# Exploring a minibinder interface on PyrR

The target is the bifunctional protein PyrR from Planctomycetota.

Target sequence: MKKLADAQEVGKLVSELAGKVSGRLLGNGGKASDWALVGIRNRGDKLAERLAKAIGEEKFADRVGVLDITLYRDDLSEVAAQPIVQTTEIPFSVDGKDVVLVDDVLMTGRSVRAALASLMDFGRPKRVWLAVLVDRGGRELPIRADFVGLDLSKGAVGLEDGDHVQVLLDEVDEVDAIEVREAN

Starting minibinder: MHIIQEIKRYAGEDEDGNKLLQVTVVVRDENGDEAEATQEVYYKQKFEIDEERDENGKPKVTITPLN

Co-folded model of the target and the binder:
């Protein structure tokens, strides 16, 4: 296990990611009421909350949603017989909004595909954007992020094929970090 | 028997402007039989989910808002 970012570096990456999102959607006279954040469980939701706070929590007080994508995954038959499903909560209309999906790590794109399928059940966004803290690379679908904190898609020192990149967040893991873990 | 879906979605506002959500819960038993319930609650209102069986042994689910 190798640490790619400590807590201070994670905080910087989150702040920089928030700046990229804010600059794109709110710049040039954009209106906060025209967009929302939707986090993909279980760390994308915590990241979405952090991004909302960094951009201006009042602007997003009730336009941060959470998606559980368990039943939308295309590998469901390959998981345990009884997958654990968590709550999806979208406490606002997505219709006509710019919606930023938030995830911790983008690798194959399969979780993002599932999130897109789930999100469309709630209405018709004007546009869906993707923000990820880490782009690991290793795409299996034609999906890209619009905002990236740490871009590892062209490789990094100590990152081998098959290694996993894991984001740890204090709200879930009691520590902020980005780590490389050997594949099982 | 377990919950296979729990969704809270925006359902408008009451006449005083209080936000309402629609909660949908789906359960599935060991035989693959499913049941669904839908209930309006206020945003951040607590509620209980009771997983039961009807008189024919089929799954039944009830959502009860709490004060």
């Amino acid at each position: 296990m190798k640490k790619l970012a400590d807590a201070q570096e994670v905080g910087k990456l989150v702040s920089e990611l928030a700046g990229k999102v804010s600059g794109r959607l709110l710049g040039n006279g954009g209106k906060a009421s025209d967009w929302a954040l939707v986090g993909i469980r279980n760390r994308g939701d915590k990241l979405a909350e952090r991004l909302a706070k960094a951009i201006g929590e009042e602007k997003f007080a009730d336009r941060v949603g959470v998606l559980d994508i368990t039943l939308y995954r295309d590998d469901l038959s390959e998981v345990a017989a009884q997958p654990i499903v968590q709550t999806t909560e979208i406490p606002f209309s997505v219709d006509g909004k710019d919606v930023v999906l938030v995830d911790d790590v983008l690798m194959t794109g399969r979780s993002v595909r599932a999130a897109l399928a789930s999100l469309m059940d709630f209405g018709r966004p004007k546009r869906v954007w993707l923000a990820v803290l880490v782009d690991r690379g290793g795409r299996e679908l034609p999906i890209r992020a619009d905002f990236v904190g740490l871009d590892l898609s062209k490789g990094a020192v100590g990152l081998e094929d098959g290694d996993h990149v894991q984001v740890l967040l204090d709200e879930v893991d009691e520590v902020d970090a980005i780590e490389v873990r050997e594949a099982n | 028997m377990h919950i296979i879906q729990e969704i809270k979605r925006y359902a408008g506002e009451d006449e005083d402007g209080n936000k309402l959500l629609q909660v949908t819960v789906v359960v599935r038993d060991e035989n693959g039989d499913e049941a669904e319930a839908t209930q309006e609650v206020y945003y951040k209102q607590k509620f209980e989910i009771d997983e039961e069986r009807d008189e024919n042994g089929k799954p039944k689910v009830t959502i009860t808002p709490l004060n």

All the structures here are computed rather than measured, so read every effect on binding as a prediction.

## The binder's first and second strands

Is E6→A in the binder positive, negative or neutral for affinity? Strongly negative, according to the prediction. E6 sits on the binder's first strand, where its backbone hydrogen-bonds to the backbone of target T88, while its side chain rests against target T87 and forms a hydrogen bond with it.

Alanine keeps the backbone pairing but has neither the reach nor the polar group to engage T87. That side-chain contact therefore seems to matter. The starting design remains the parent, the best design so far and the one from which the next mutant is made.

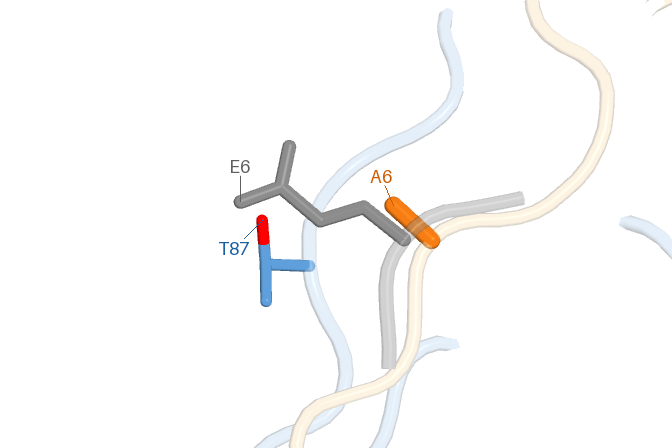
E6→A beside target T87, with the old side chain in gray, the new one in orange and the target in blue. In every panel, a dashed line is a polar contact in that particular model; a bond that most other predictions lack is treated as absent in the text.

Is binding impaired or enhanced by L21→Y? It is predicted to be badly impaired. In the parent, L21 on the second strand lies against target P91, a natural pairing of nonpolar surfaces. The mutant cannot be placed reliably on the target, so there are no new contacts to inspect. The longer, more rigid tyrosine may simply not fit where leucine does, and L21 stays.

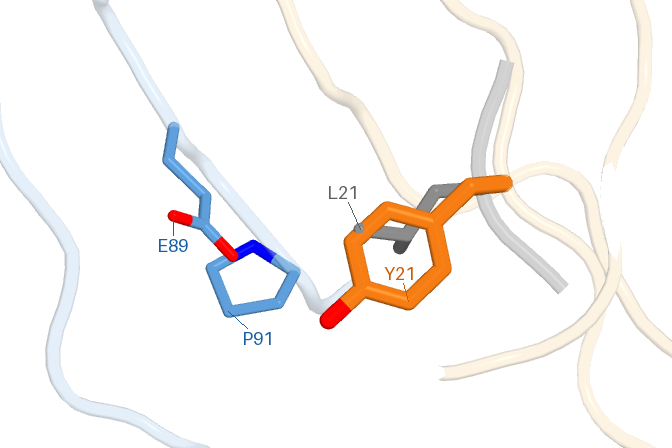
L21→Y, shown with target E89 and P91.

Is binding gained or reduced with R9→F? Gained, in the model. The first-strand arginine lies against target F122 and donates a hydrogen bond to the backbone of target D121. Phenylalanine gives up that bond, keeps the contact with F122 and also reaches target I90.

Both I90 and F122 are hydrophobic, so an aromatic ring probably suits this patch better than a flexible, charged side chain does. This mutant becomes the parent.

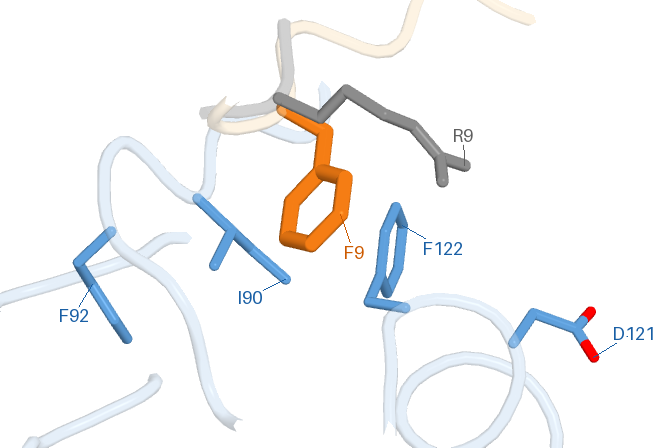
R9→F among target I90, F92, D121 and F122.

How does R28→H affect the thermodynamic favourability of binding? The computed favourability goes down. Neither arginine nor histidine makes a lasting contact with the target from this second-strand position, so local contacts do not explain the result. Elsewhere, the hydrogen bond between binder E6 and target T87 disappears, which may point to an indirect effect. The parent keeps R28.

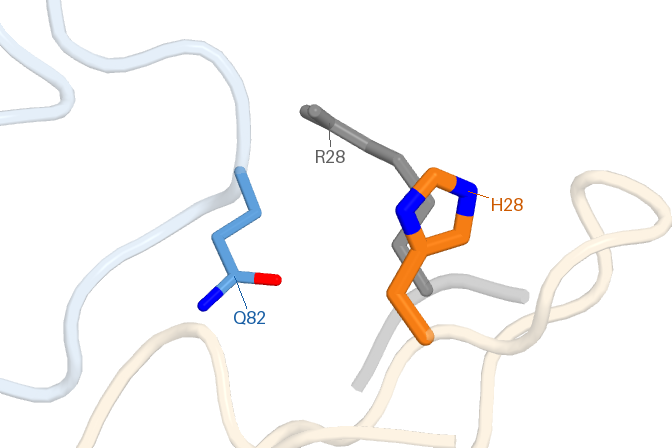
R28→H, shown with target Q82.

## Loop position 43 and the start of the first strand

Would Y43→V count as positive, negative or neutral for affinity? Most likely negative, and by a wide predicted margin. Y43 reaches from a binder loop to lie against target P91, and aromatic rings often make good partners for proline. With valine, the model finds no dependable binding arrangement. A short, branched side chain plausibly cannot cover the same surface, and the substitution is dropped.

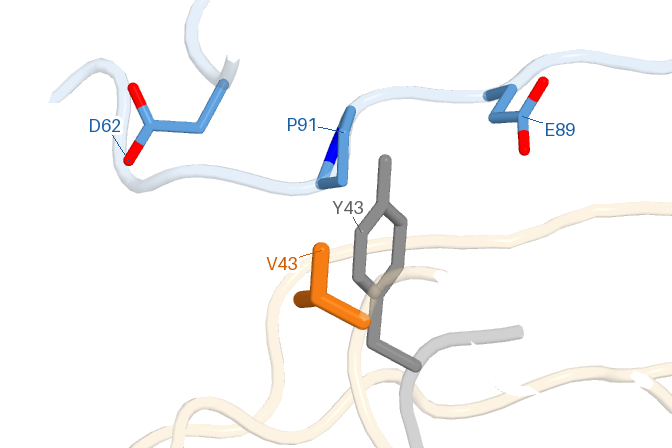
Y43→V, shown with target D62, E89 and P91.

Does I4→W impair binding, preserve it or enhance it? The prediction is that it impairs it. I4, early in the first strand, only grazes target L71 and V85. Tryptophan settles against target P83, and its backbone forms a hydrogen bond with that of target Q86. These look like useful additions and do not account for the decline, a reminder that new contacts need not make a better design. I4 is retained.

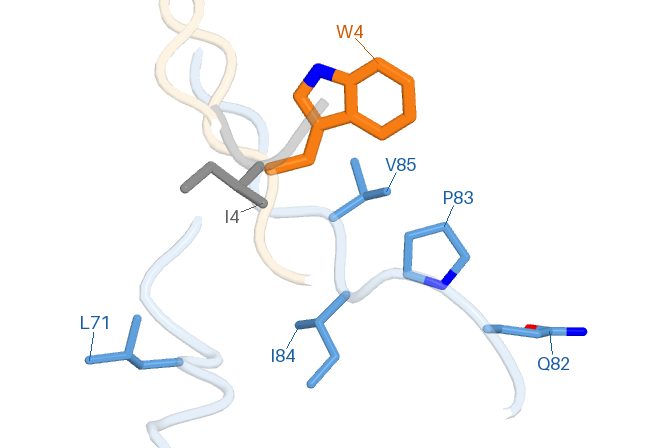
I4→W near target L71, Q82, P83, I84 and V85.

Does I4→K bring a gain or a reduction in binding? A large reduction is expected. Where isoleucine makes only glancing contact, lysine lies against target V85 and pairs its backbone with target I84 and Q86.

The rest of the strand adjusts too. Binder H2 trades target Q82 for P83, and binder E6 gains a backbone bond to target Q86. Meanwhile, target T87 loses both its hydrogen bond to E6 and its contact with binder K8. The new pairing may come at the expense of more valuable interactions around T87, and the parent is unchanged.

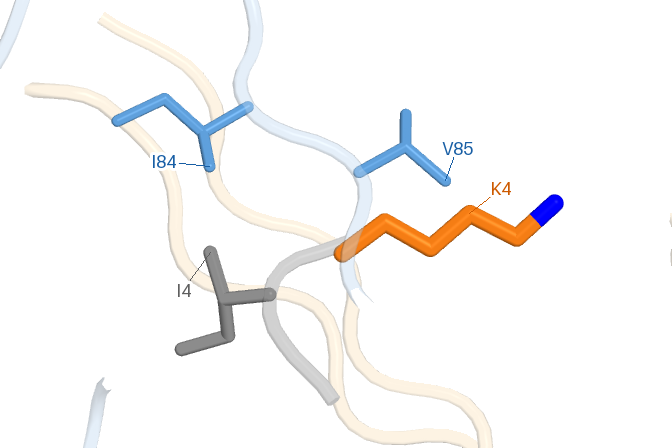
I4→K with target I84 and V85, the old binder superimposed on the new pose.

What happens to the favourability of binding with Y43→N? It falls steeply in the prediction. The loop loses the ring that covers target P91 and, as with valine, no trustworthy complex emerges. Since a small nonpolar residue and a small polar one both fare poorly, the likeliest reading is that this position needs tyrosine's size or its flat aromatic face. Y43 stays.

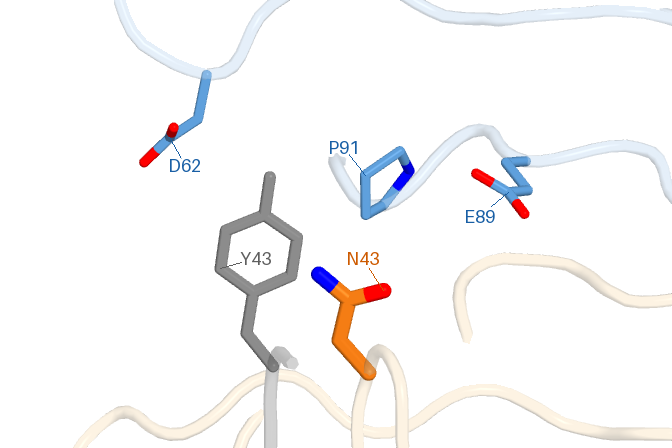
Y43→N, shown with target D62, E89 and P91.

## The far end of the first strand

How should F9→Y be rated for affinity: positive, negative or neutral? Positive, the model suggests. The ring still sits against target I90 and F122, and the residue now also forms hydrogen bonds to the backbone of target V94 and F122.

Tyrosine differs from phenylalanine only by a hydroxyl, which can both donate and accept hydrogen bonds. The gain probably comes from satisfying backbone groups at the edge of the hydrophobic patch without sacrificing any packing. The Y9 mutant is the new parent.

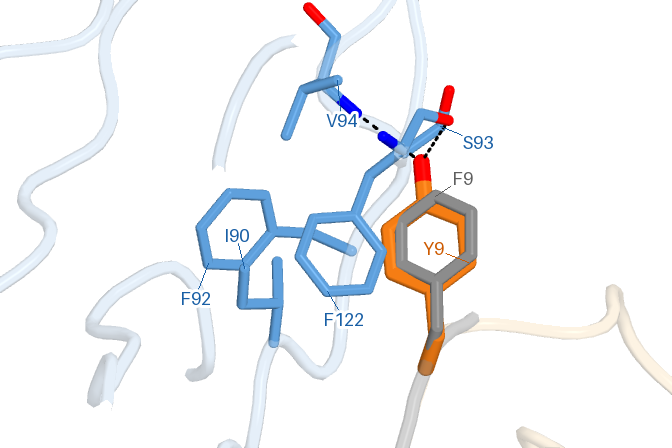
F9→Y among target I90, F92, S93, V94 and F122.

Is binding enhanced or impaired by Y10→R? Severely impaired, by this prediction. Binder Y10 pairs its backbone with target I90 and spreads against target P91, F92 and S93. The arginine mutant has no convincing docked structure, so its contacts are unknown. Arginine could in principle make the same backbone bond, which suggests that the broad ring is what is missed, although the added charge could also contribute. The parent keeps Y10.

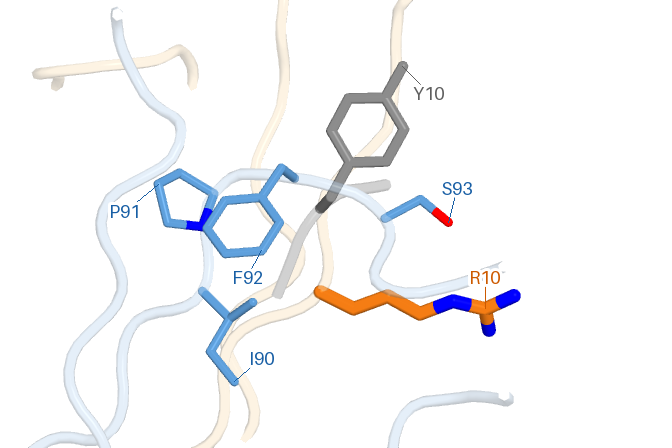
Y10→R with target I90, P91, F92 and S93, the mutant superimposed on the earlier design's pose.

## First-strand positions 4 and 6

Is binding gained or reduced with I4→L? Neither; predicted binding is essentially unchanged. Leucine turns isoleucine's light touch on target L71 into real packing, and binder Q5 now meets L71 too. Two leucines make a reasonable hydrophobic pair, but this contact apparently adds little, and the substitution is not carried forward.

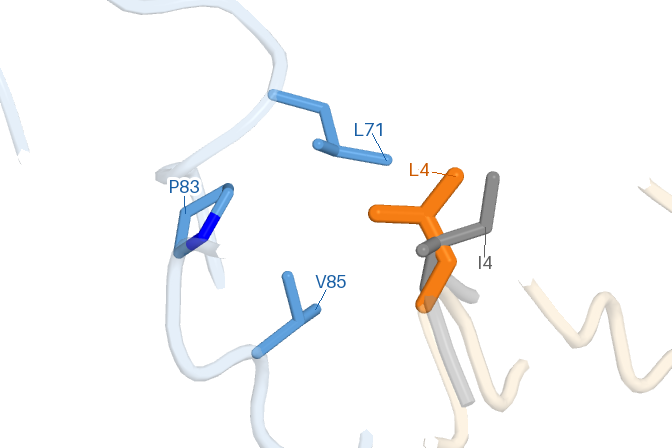
I4→L near target L71, P83 and V85.

How is the thermodynamic favourability of binding affected by E6→S? It is computed to go down. Serine keeps the backbone bond to target T88 and adds one to target Q86, but loses both the packing and the hydrogen bond with target T87. Its hydroxyl presumably sits too close to the backbone to stand in for glutamate's carboxylate. Polarity alone seems insufficient, and E6 stays.

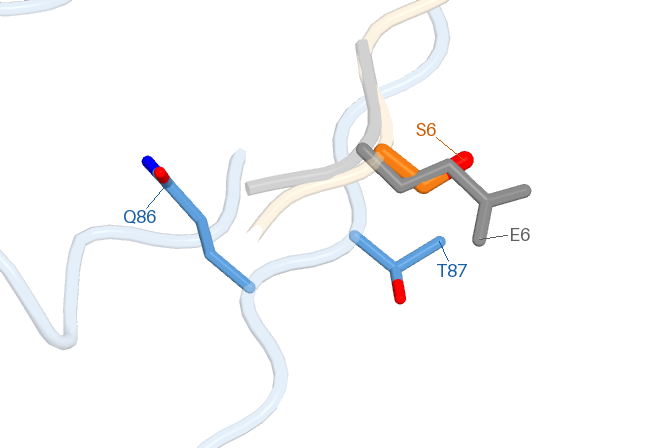
E6→S beside target Q86 and T87.

Now that the parent carries Y9, is I4→W positive, negative or neutral for affinity? Most likely neutral, going by the model. In place of isoleucine's faint contacts, tryptophan lies against target L71 and P83. Binder Q5 also reaches L71, and binder H2 gains a hydrogen bond to target Q82.

The same substitution does harm in the F9 parent, where the tryptophan does not settle on L71, so its effect may depend on how the strand is seated. It brings no advantage in either setting, and I4 remains.

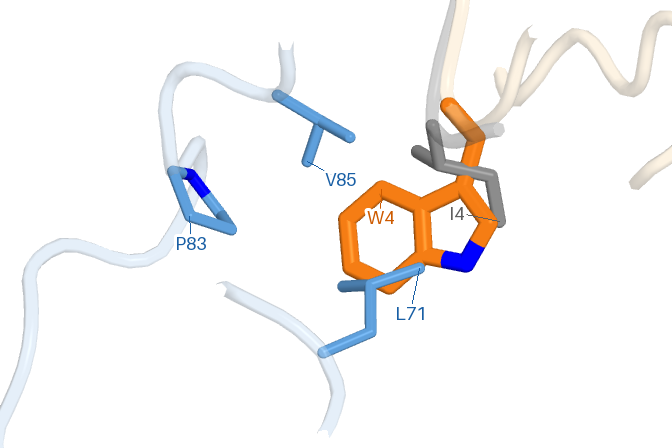
I4→W near target L71, P83 and V85.

Does E6→W leave binding impaired, preserved or enhanced? Impaired, the prediction says. Tryptophan is large enough to keep touching target T87, and the backbone still pairs with target T88. However, the hydrogen bond to T87 is gone, and the neighbouring binder residue I7 no longer rests on T88.

Alanine, serine and tryptophan all lose the T87 hydrogen bond and all do worse, making that bond the simplest explanation for glutamate's advantage. The parent keeps E6.

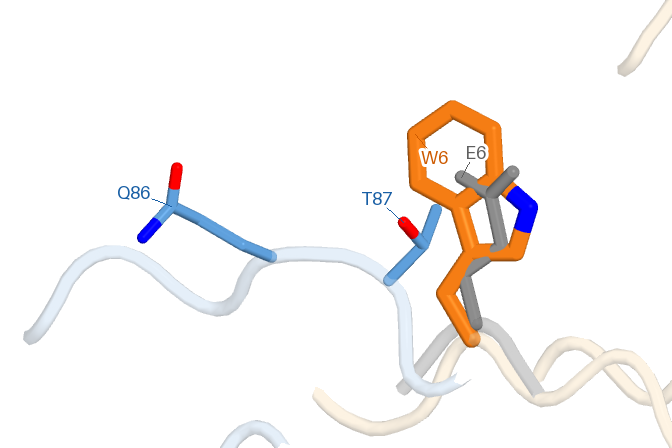
E6→W beside target Q86 and T87.

Does binding rise or fall with I4→F? Neither; it is expected to stay about the same. Phenylalanine makes fuller contact with target L71 than isoleucine does, binder Q5 joins it there, and binder H2 hydrogen-bonds to target Q82. Farther away, the salt bridge between binder K19 and target D62 is lost. The changes might cancel, although leucine and tryptophan already suggest that reaching L71 is worth little. This mutant is set aside.

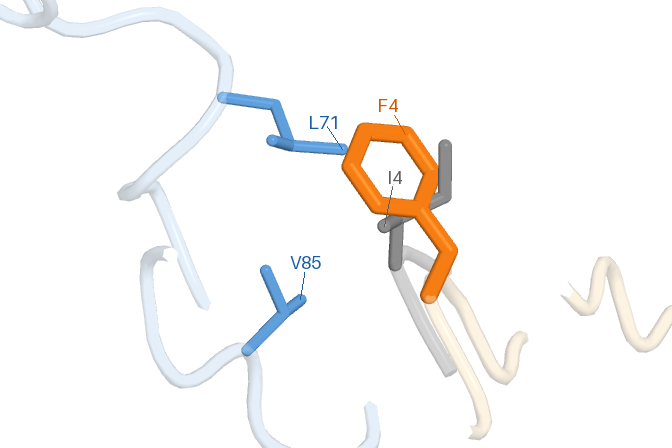
I4→F near target L71 and V85.

## Second-strand position 19 and first-strand position 7

What does K19→D do to the favourability of binding? In the model, it drops sharply. Binder K19 forms a salt bridge with target D62, lies along target P91 and donates a hydrogen bond to that proline's backbone. Aspartate holds no stable contact with the target. The binder also shifts, separating its K8 from target T87 and its Y43 from target D62.

Replacing a long, positive side chain with a short, negative one removes the attraction to D62 and probably introduces repulsion. Charge and reach change together here, so their effects cannot be separated. K19 is kept.

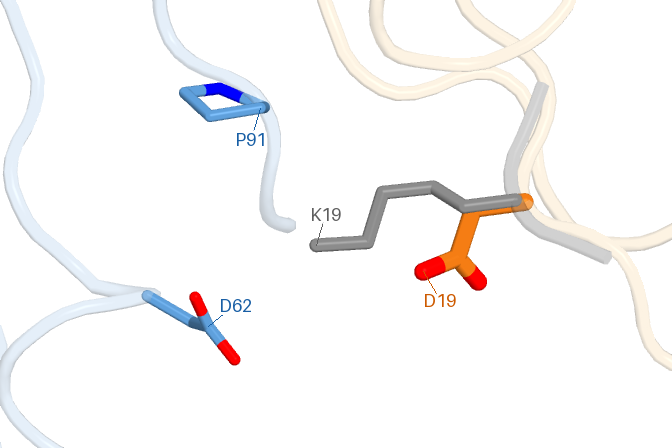
K19→D, shown with target D62 and P91.

Is I7→V a positive, negative or neutral change for affinity? Neutral, as far as the prediction can tell. Valine touches target T88 and F122 just as isoleucine does. Both are hydrophobic, β-branched residues well suited to a strand, and isoleucine's extra carbon appears dispensable. With nothing gained, the parent retains I7.

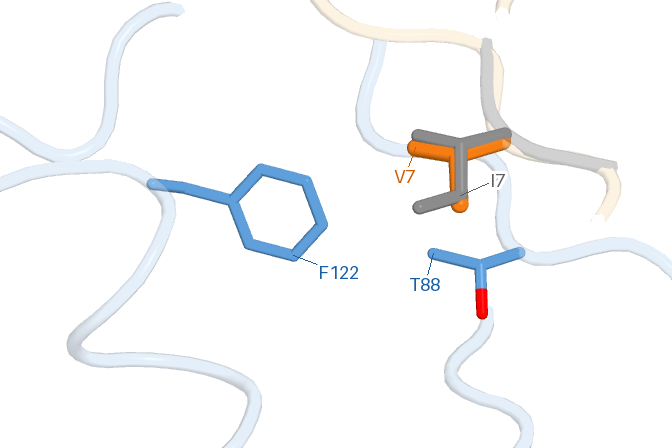
I7→V beside target T88 and F122.

## What PyrR wants from a binder

The best design is the Y9 parent. It differs from the start only by R9→Y, reached by way of phenylalanine, and is predicted to bind far better.

Final sequence: MHIIQEIKYYAGEDEDGNKLLQVTVVVRDENGDEAEATQEVYYKQKFEIDEERDENGKPKVTITPLN

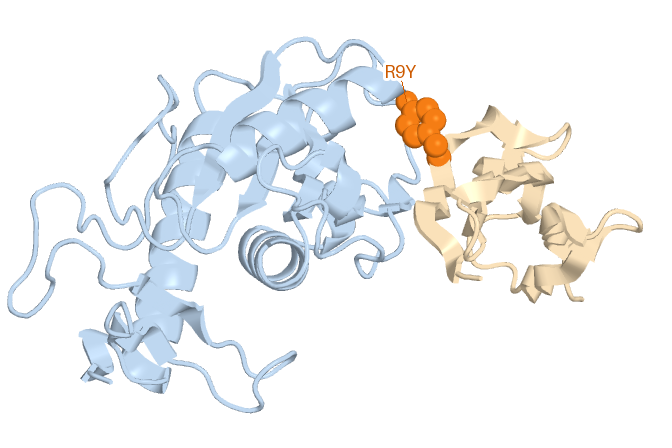
The whole final complex, with the target in pale blue, the binder in pale orange and the side chain from R9→Y as orange spheres.

The predictions favour a binder strand that pairs its backbone with target T88 and I90 through positions 6, 8 and 10, backed by well-matched side chains. Binder position 9 does best with tyrosine, whose ring meets target I90 and F122 while its hydroxyl can bond to the nearby backbone. Position 6 prefers glutamate, long and polar enough to hydrogen-bond to target T87, over alanine, serine or tryptophan. Position 7 accepts either isoleucine or valine. Binder K8 forms a salt bridge with target E89, though no mutant tests its value.

Around target P91, the models favour keeping the binder's aromatic Y10 and Y43, its aliphatic L21 and its long, positive K19, which also pairs with target D62. Every substitution tried in this group carries a large predicted cost, so avoid arginine at 10, a negative charge at 19, a bulky ring at 21 and small side chains at 43.

Binder position 4 offers little to gain: other hydrophobic residues at best match isoleucine, and lysine does much worse. Even a position with no lasting target contact, such as binder R28, is not necessarily free to change. Overall, the predictions reward preserving the contacts around target T87 and P91 and giving the patch at I90 and F122 an aromatic ring with a polar tip.